Designing a minibinder against 6,7-dimethyl-8-ribityllumazine synthase

The target is 6,7-dimethyl-8-ribityllumazine synthase, with the sequence: MTIEICKKLHVLIVEARFYDGISDALLTGAVSTLQKAEATYDIVTVPGALEIPGAIAFAEKNSKIYYDGYVALGCVIRGETYHFEIVANDSCRALMDLTIHKHLAIGNGILTVENEKQAWARAKQDEKNKGGFAAQAALCMIALKKRFGEIIKYG

The starting binder has the sequence: MDAEERMFSKLEGNLEYWFRDYRELLAEARAAGSAEFARFAQGMVDSYFDFIQMVRREKERYRAAQ

Folding the sequences together gives this model.
């Protein structure tokens, strides 16, 4: 029997660190999930949530490093983000556009909440662990993309 | 359950988690009278619902092809 040796997945985490503590918690959860899946990763930091989709697009255009998928991490809190609805909607839509039009596997971990208490509850790994679930979503989308894009003949 | 069906179920479960969380945020926004955030949260609930339905349809197509 021939055993297929799967190449480790390599993921790019793109994070906006407007709230350092919340960002640390999101990143911890995401990294923990990727490590359990034996995936490797790089981390890039951008100024804000609106810049995350652009950084993913830049990374895809750069042929020096291949990424199987992407994890977006950030936090947008209403009342602290002027034009909250625009920032939250446009960042999410741009990620969806990359998924649909560039066929990228992206896990969306941009927290969009009304206050800091809601943000902490979602960022903490021992609570809602949204960073971890974003990484899990990325891994799921990588697997789905492979299902549709590959024919594996073993025979 | 084979590996492909487990993959669909795992994605479905992940999306259901996000869906439930935005429903929770929506309920909290309504209780606080936060109309702008409630509108945003309702949009997210609707979007995750649509995505979950799409994943469920693809899982059923996979099952039917077995």

All structures and effects described here are predictions from a structural model, plausible but not verified by measurement.

The binder with p.Asn14Asp, in its first helix, should bind the target far less avidly than the starting design. Asn14 hydrogen bonds to the target's Gln136 and Phe133 backbone and rests against Ala137. Aspartate has nearly the same shape, but it is charged and cannot donate a hydrogen bond. The mutant has no reliable modelled position on the target, so the need for a donor is an inference. The starting design remains the parent sequence, the best so far and the basis for the next replacement.

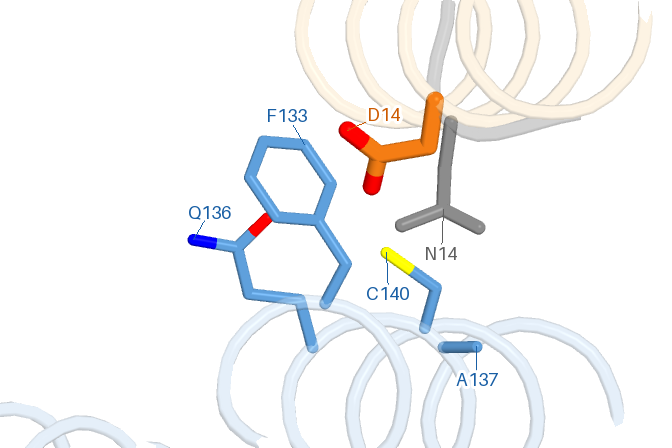
The p.Asn14Asp replacement, with the old side chain in gray, the new one in orange, and target residues Phe133, Gln136, Ala137 and Cys140 in blue. Throughout, dashed lines are the polar contacts of just the one model drawn; the text follows the consensus of the predictions, so the two can differ.

The p.Leu25Trp mutant, modelled in complex with the target, is seemingly a much weaker binder than the parent sequence. Leu25, in the first helix, nestles against the target's Val113, Gln118 and Arg122. No convincing complex emerges with tryptophan, whose large ring system probably does not fit this space.

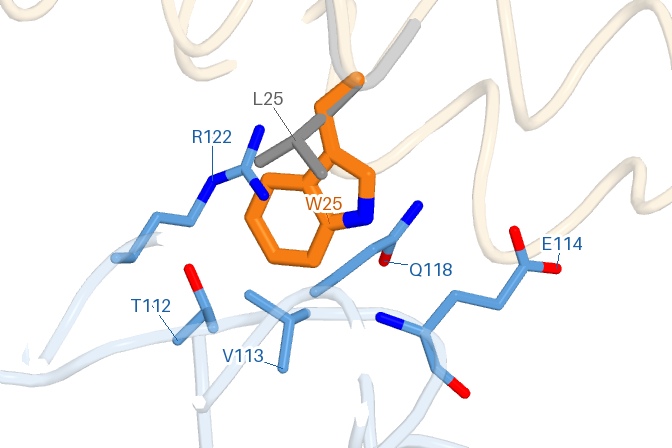
The p.Leu25Trp mutant laid onto the parent's pose, with target residues Thr112, Val113, Glu114, Gln118 and Arg122.

For p.Phe40Trp, in the binder's second helix, we'd expect binding to be weaker than that of the parent sequence. Phe40 lies on a partly nonpolar, partly polar patch formed by the target's Phe84, Ala88, Asn89 and Thr112. Tryptophan's contacts are uncertain, but since it is also aromatic, its extra bulk is the likely problem.

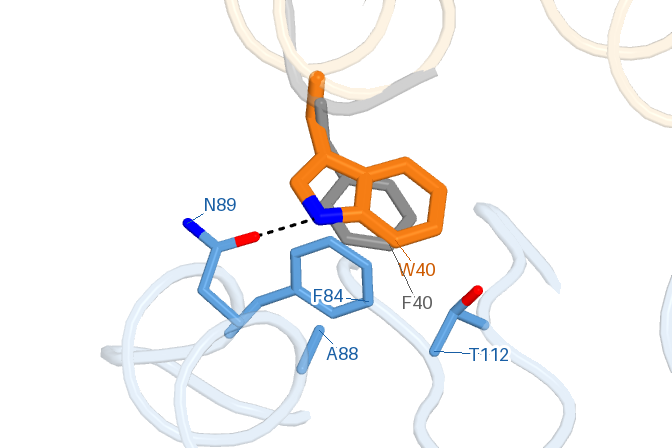
The p.Phe40Trp replacement beside target residues Phe84, Ala88, Asn89 and Thr112.

The binder with p.Arg39Tyr is predicted to bind less avidly than the parent sequence. Arg39, in the second helix, forms a salt bridge with the target's Glu85. The mutant cannot be placed with confidence, and the simplest reading is that a neutral tyrosine cannot stand in for the positive half of that pair.

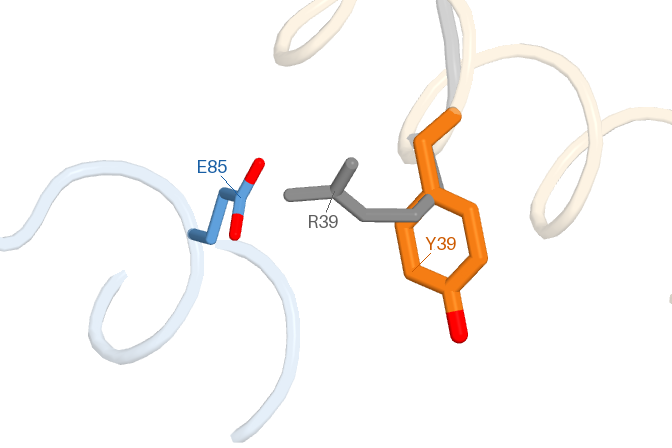
The p.Arg39Tyr replacement beside the target's Glu85.

Modelled with the target, the p.Leu25Asn mutant appears to be a far weaker binder than the parent sequence. Leucine's packing against the target's Val113, Gln118 and Arg122 gives way to an ill-defined complex. Asparagine is close to leucine in size but polar, and probably makes a poor partner for valine and the carbon stems of the longer side chains. Together with the tryptophan result, this suggests that both size and nonpolar character matter here.

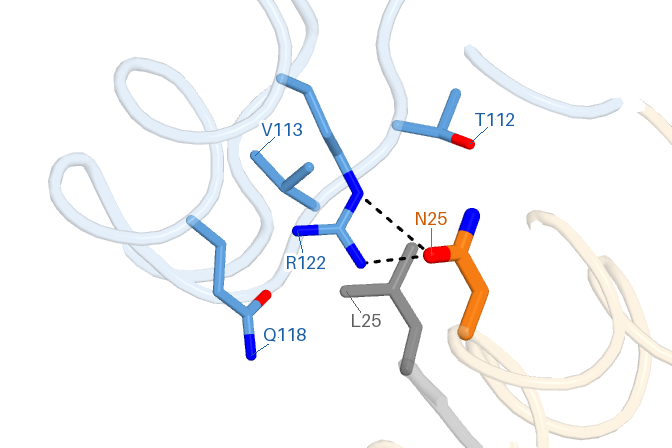
The p.Leu25Asn replacement with target residues Thr112, Val113, Gln118 and Arg122.

For the p.Tyr62Arg mutant, we'd expect weaker binding than for the parent sequence. Tyr62, near the end of the binder's second helix, leans on the target's Arg147. Aromatic rings often pair well with arginine, whereas another arginine brings a like charge. Repulsion is a reasonable guess, though there is no dependable structure of the mutant to show it.

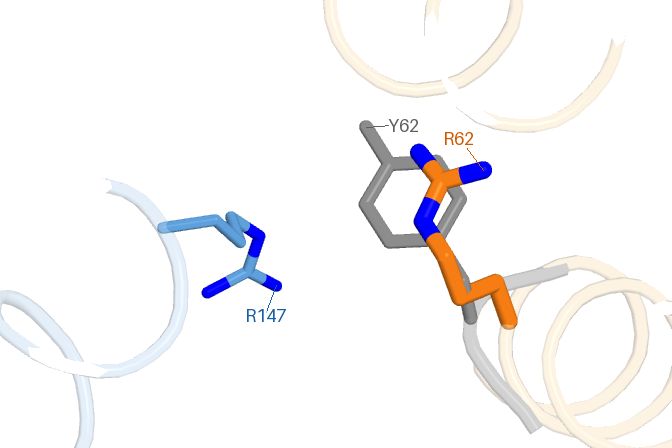
The p.Tyr62Arg replacement beside the target's Arg147.

The binder with p.Glu28Ser should bind the target about as avidly as the parent sequence. Glu28, in the first helix, hydrogen bonds to the target's Gln118, and serine does the same. Elsewhere, the binder's Glu36 comes to rest against the target's Glu85. A short, neutral hydrogen-bonding group seems sufficient at position 28, but it offers no clear advantage and is not carried forward.

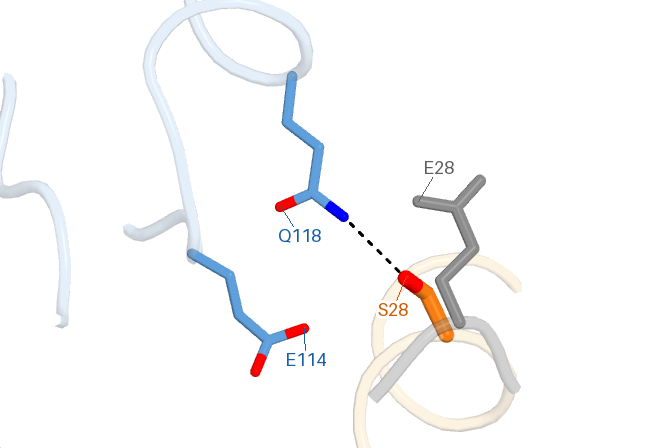
The p.Glu28Ser replacement with target residues Glu114 and Gln118.

The p.Arg39Phe mutant, as modelled, looks like a weaker binder than the parent sequence. Phenylalanine cannot reproduce arginine's salt bridge to the target's Glu85, and where the mutant would sit is unresolved. As with tyrosine, an aromatic ring apparently does not make up for the missing charge.

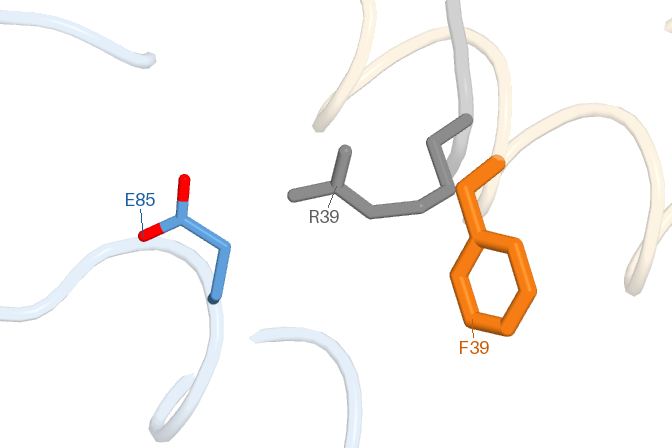
The p.Arg39Phe replacement beside the target's Glu85.

With p.Phe37Ile, we'd expect binding to be weaker than the parent sequence's. Phe37, early in the binder's second helix, touches the target's Arg78, Phe84, Thr112, Val113 and Glu114. The model offers no trustworthy contacts for isoleucine. Although it is also hydrophobic, its shorter, branched side chain probably cannot cover the surface that a flat ring spans.

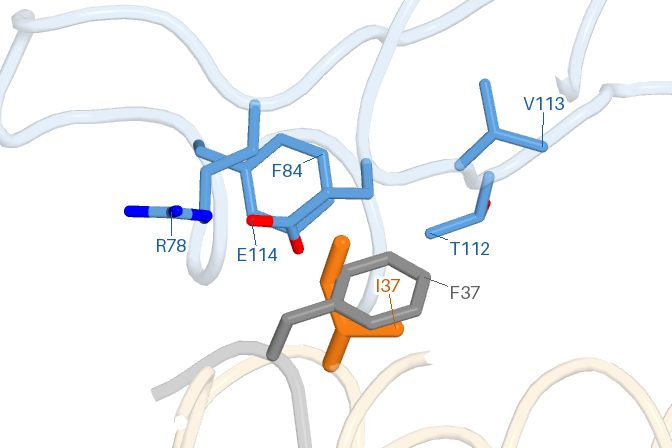
The p.Phe37Ile replacement among target residues Arg78, Phe84, Thr112, Val113 and Glu114.

The binder with p.Arg39Glu is expected to bind less avidly than the parent sequence. The salt-bridge partner of the target's Glu85 becomes an acid itself, and the complex has no clear arrangement. Like charges may repel, but the neutral aromatic replacements fare similarly, so losing the salt bridge is the explanation that fits them all.

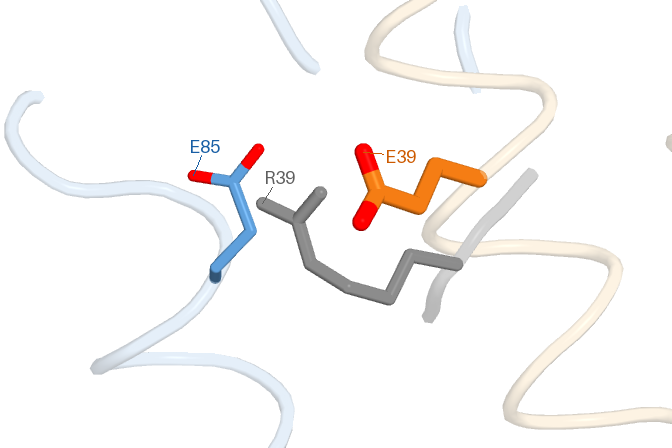
The p.Arg39Glu replacement beside the target's Glu85.

The p.Ser9Thr mutant, modelled in complex with the target, is seemingly no different as a binder from the parent sequence. Neither serine nor threonine makes a lasting contact with the target from this spot on the first helix, which may be why the extra methyl group matters little. The binder's neighboring Phe8 loses touch with the target's Leu144 at no evident cost. The replacement is not kept.

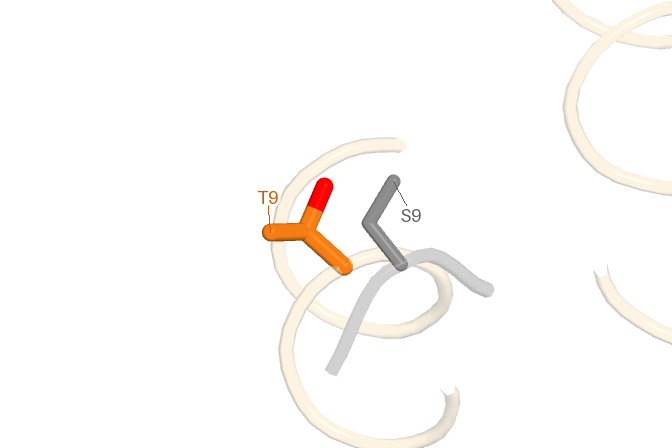
The p.Ser9Thr replacement, with no target residue near enough to be drawn.

For the p.Trp18Val mutant, we'd expect binding to fall below that of the parent sequence. Trp18 reaches from the binder's first helix to the target's Asn108, Lys130, Phe133 and Ala134. Valine is much smaller and presumably leaves a gap there, although the mutant's placement is too uncertain to confirm this.

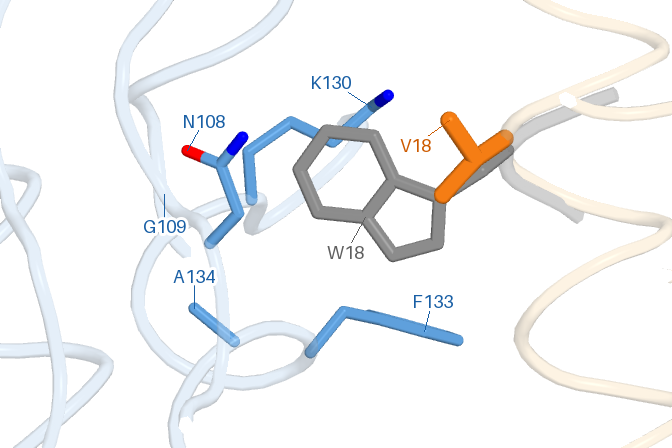
The p.Trp18Val replacement among target residues Asn108, Gly109, Lys130, Phe133 and Ala134.

The binder with p.Arg39Pro is predicted to bind far less avidly than the parent sequence. Again the side chain that pairs with the target's Glu85 is removed, and no credible bound structure results. Proline also lacks the backbone amide hydrogen that a helix relies on. It may therefore distort the second helix around the binder's Phe37 and Phe40, which would explain a larger loss than with the other replacements here.

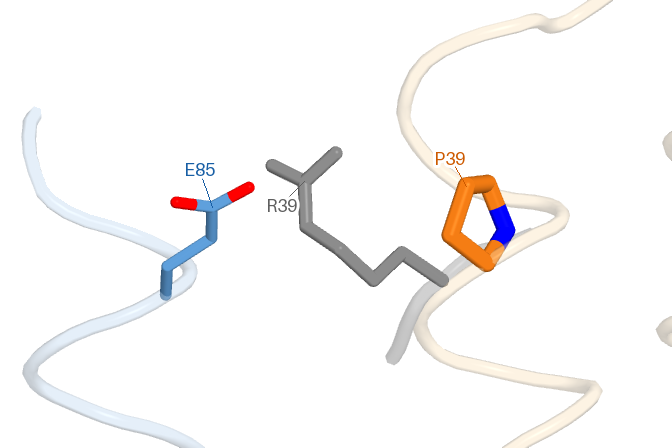
The p.Arg39Pro replacement beside the target's Glu85.

In the model, the p.Tyr17Trp mutant seems a weaker binder than the parent sequence. Tyr17, in the first helix, lies against the target's Lys128, Lys130 and Phe133 and hydrogen bonds to the Lys128 backbone. Tryptophan's interactions cannot be read reliably, but with a larger ring and no hydroxyl it probably cannot combine the same packing and hydrogen bonding.

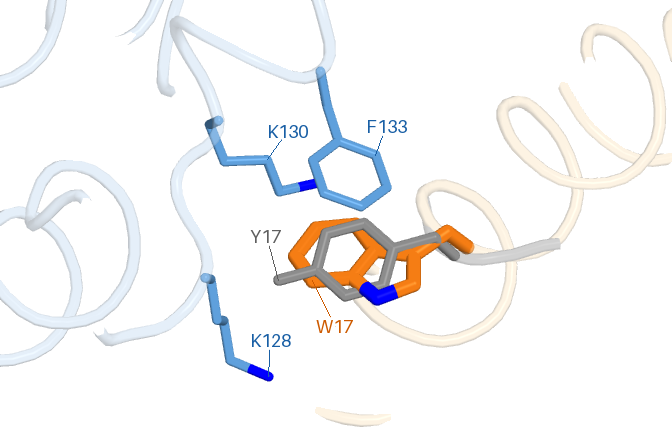
The p.Tyr17Trp replacement with target residues Lys128, Lys130 and Phe133.

For p.Ala29Met, we'd expect binding to be much weaker than the parent sequence's. Ala29, late in the binder's first helix, only grazes the target's Glu114, and the mutant finds no well-defined position. These contacts do not explain so large a loss. One possibility is that there is room for only a small side chain.

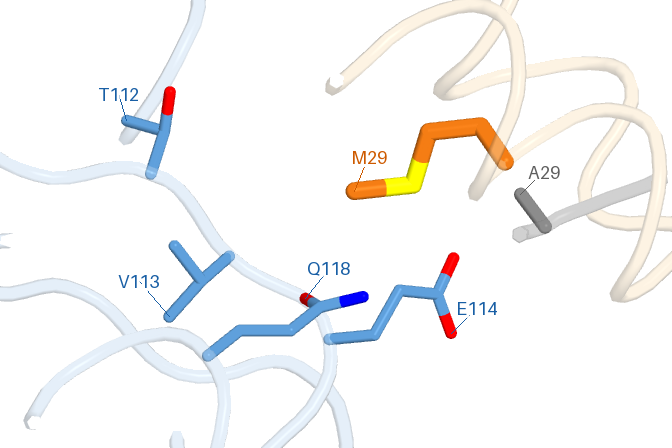
The p.Ala29Met replacement with target residues Thr112, Val113, Glu114 and Gln118.

The binder with p.Phe40His is predicted to bind the target far more avidly than the parent sequence. Histidine keeps phenylalanine's packing against the target's Phe84, Ala88 and Thr112, and adds hydrogen bonds to Asn89 and Thr112. Nearby, the binder's Ser34 gains a hydrogen bond to the target's Arg78, and the binder's Glu36 settles against the target's Arg78 and Glu85. A compact ring with polar nitrogens seems to satisfy both sides of this mixed patch, whereas phenylalanine offers only packing and tryptophan is probably too large. This mutant becomes the parent sequence.

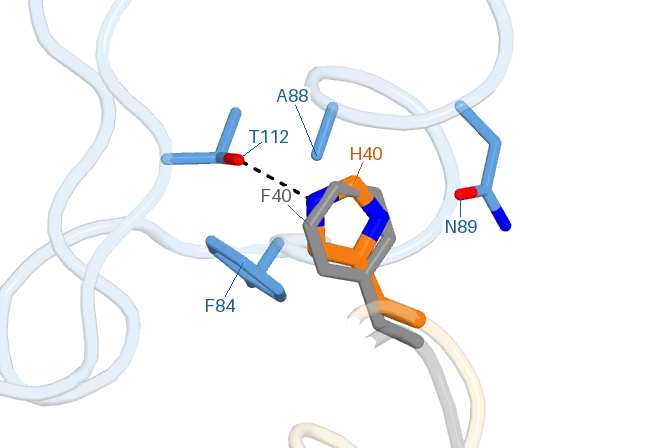
The p.Phe40His replacement beside target residues Phe84, Ala88, Asn89 and Thr112.

The p.Met7Asn mutant, modelled in complex with the target, is seemingly a stronger binder than the parent sequence, which now carries His40. Met7, early in the first helix, touches the target's Leu144. Asparagine instead sits against the target's Cys140 and hydrogen bonds to its backbone. The binder's Trp18 also shifts its contacts, gaining the target's Gly109 and losing Phe133 and Ala134. The new hydrogen bond plausibly outweighs the lost hydrophobic contact, and the replacement is kept.

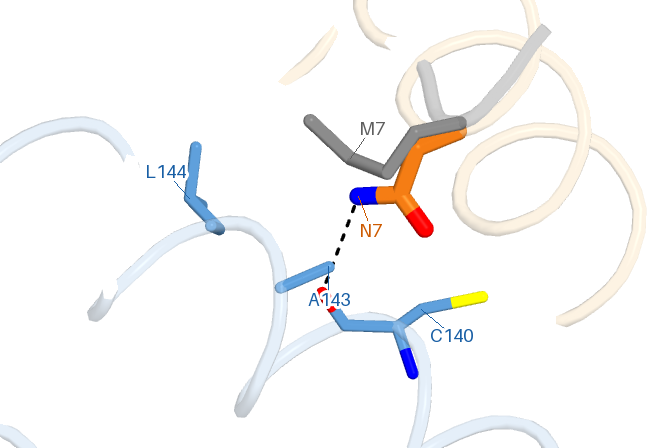
The p.Met7Asn replacement with target residues Cys140, Ala143 and Leu144.

The best design overall combines p.Phe40His with p.Met7Asn and is predicted to bind far more strongly than the starting design. Its sequence is: MDAEERNFSKLEGNLEYWFRDYRELLAEARAAGSAEFARHAQGMVDSYFDFIQMVRREKERYRAAQ

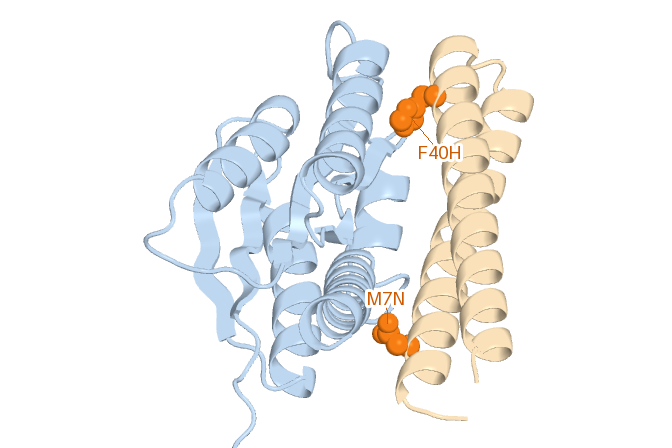
The whole final complex, with the target in pale blue, the binder in pale orange, and the binder's Asn7 and His40 side chains as orange spheres.

For this target, the predictions favor a binder that combines close-fitting packing with well-placed hydrogen bonds. On the binder's first helix, they favor asparagine at positions 7 and 14, where an amide can reach the target's backbone at Cys140 and Phe133, respectively. They also favor tyrosine at 17 for its ring and hydroxyl, a large aromatic at 18, a medium-sized nonpolar residue such as leucine at 25, and a small one at 29. The binder's Asp21 forms salt bridges with the target's Arg122, Lys128 and Lys130, so an acid looks suitable there, though no mutant tests it.

On the binder's second helix, the predictions favor phenylalanine at 37, a positive arginine at 39 opposite the target's Glu85, histidine at 40 to hydrogen bond with the target's Asn89 and Thr112, and tyrosine at 62 against the target's Arg147. Threonine at binder position 9 and serine at 28 are tolerated without a predicted gain. The changes to avoid, by these predictions, are added bulk at 17, 25, 29 or 40, smaller aliphatic side chains at 18 or 37, an acid at 14, a polar amide at 25, a positive charge at 62, and loss of the positive charge at 39, above all to proline.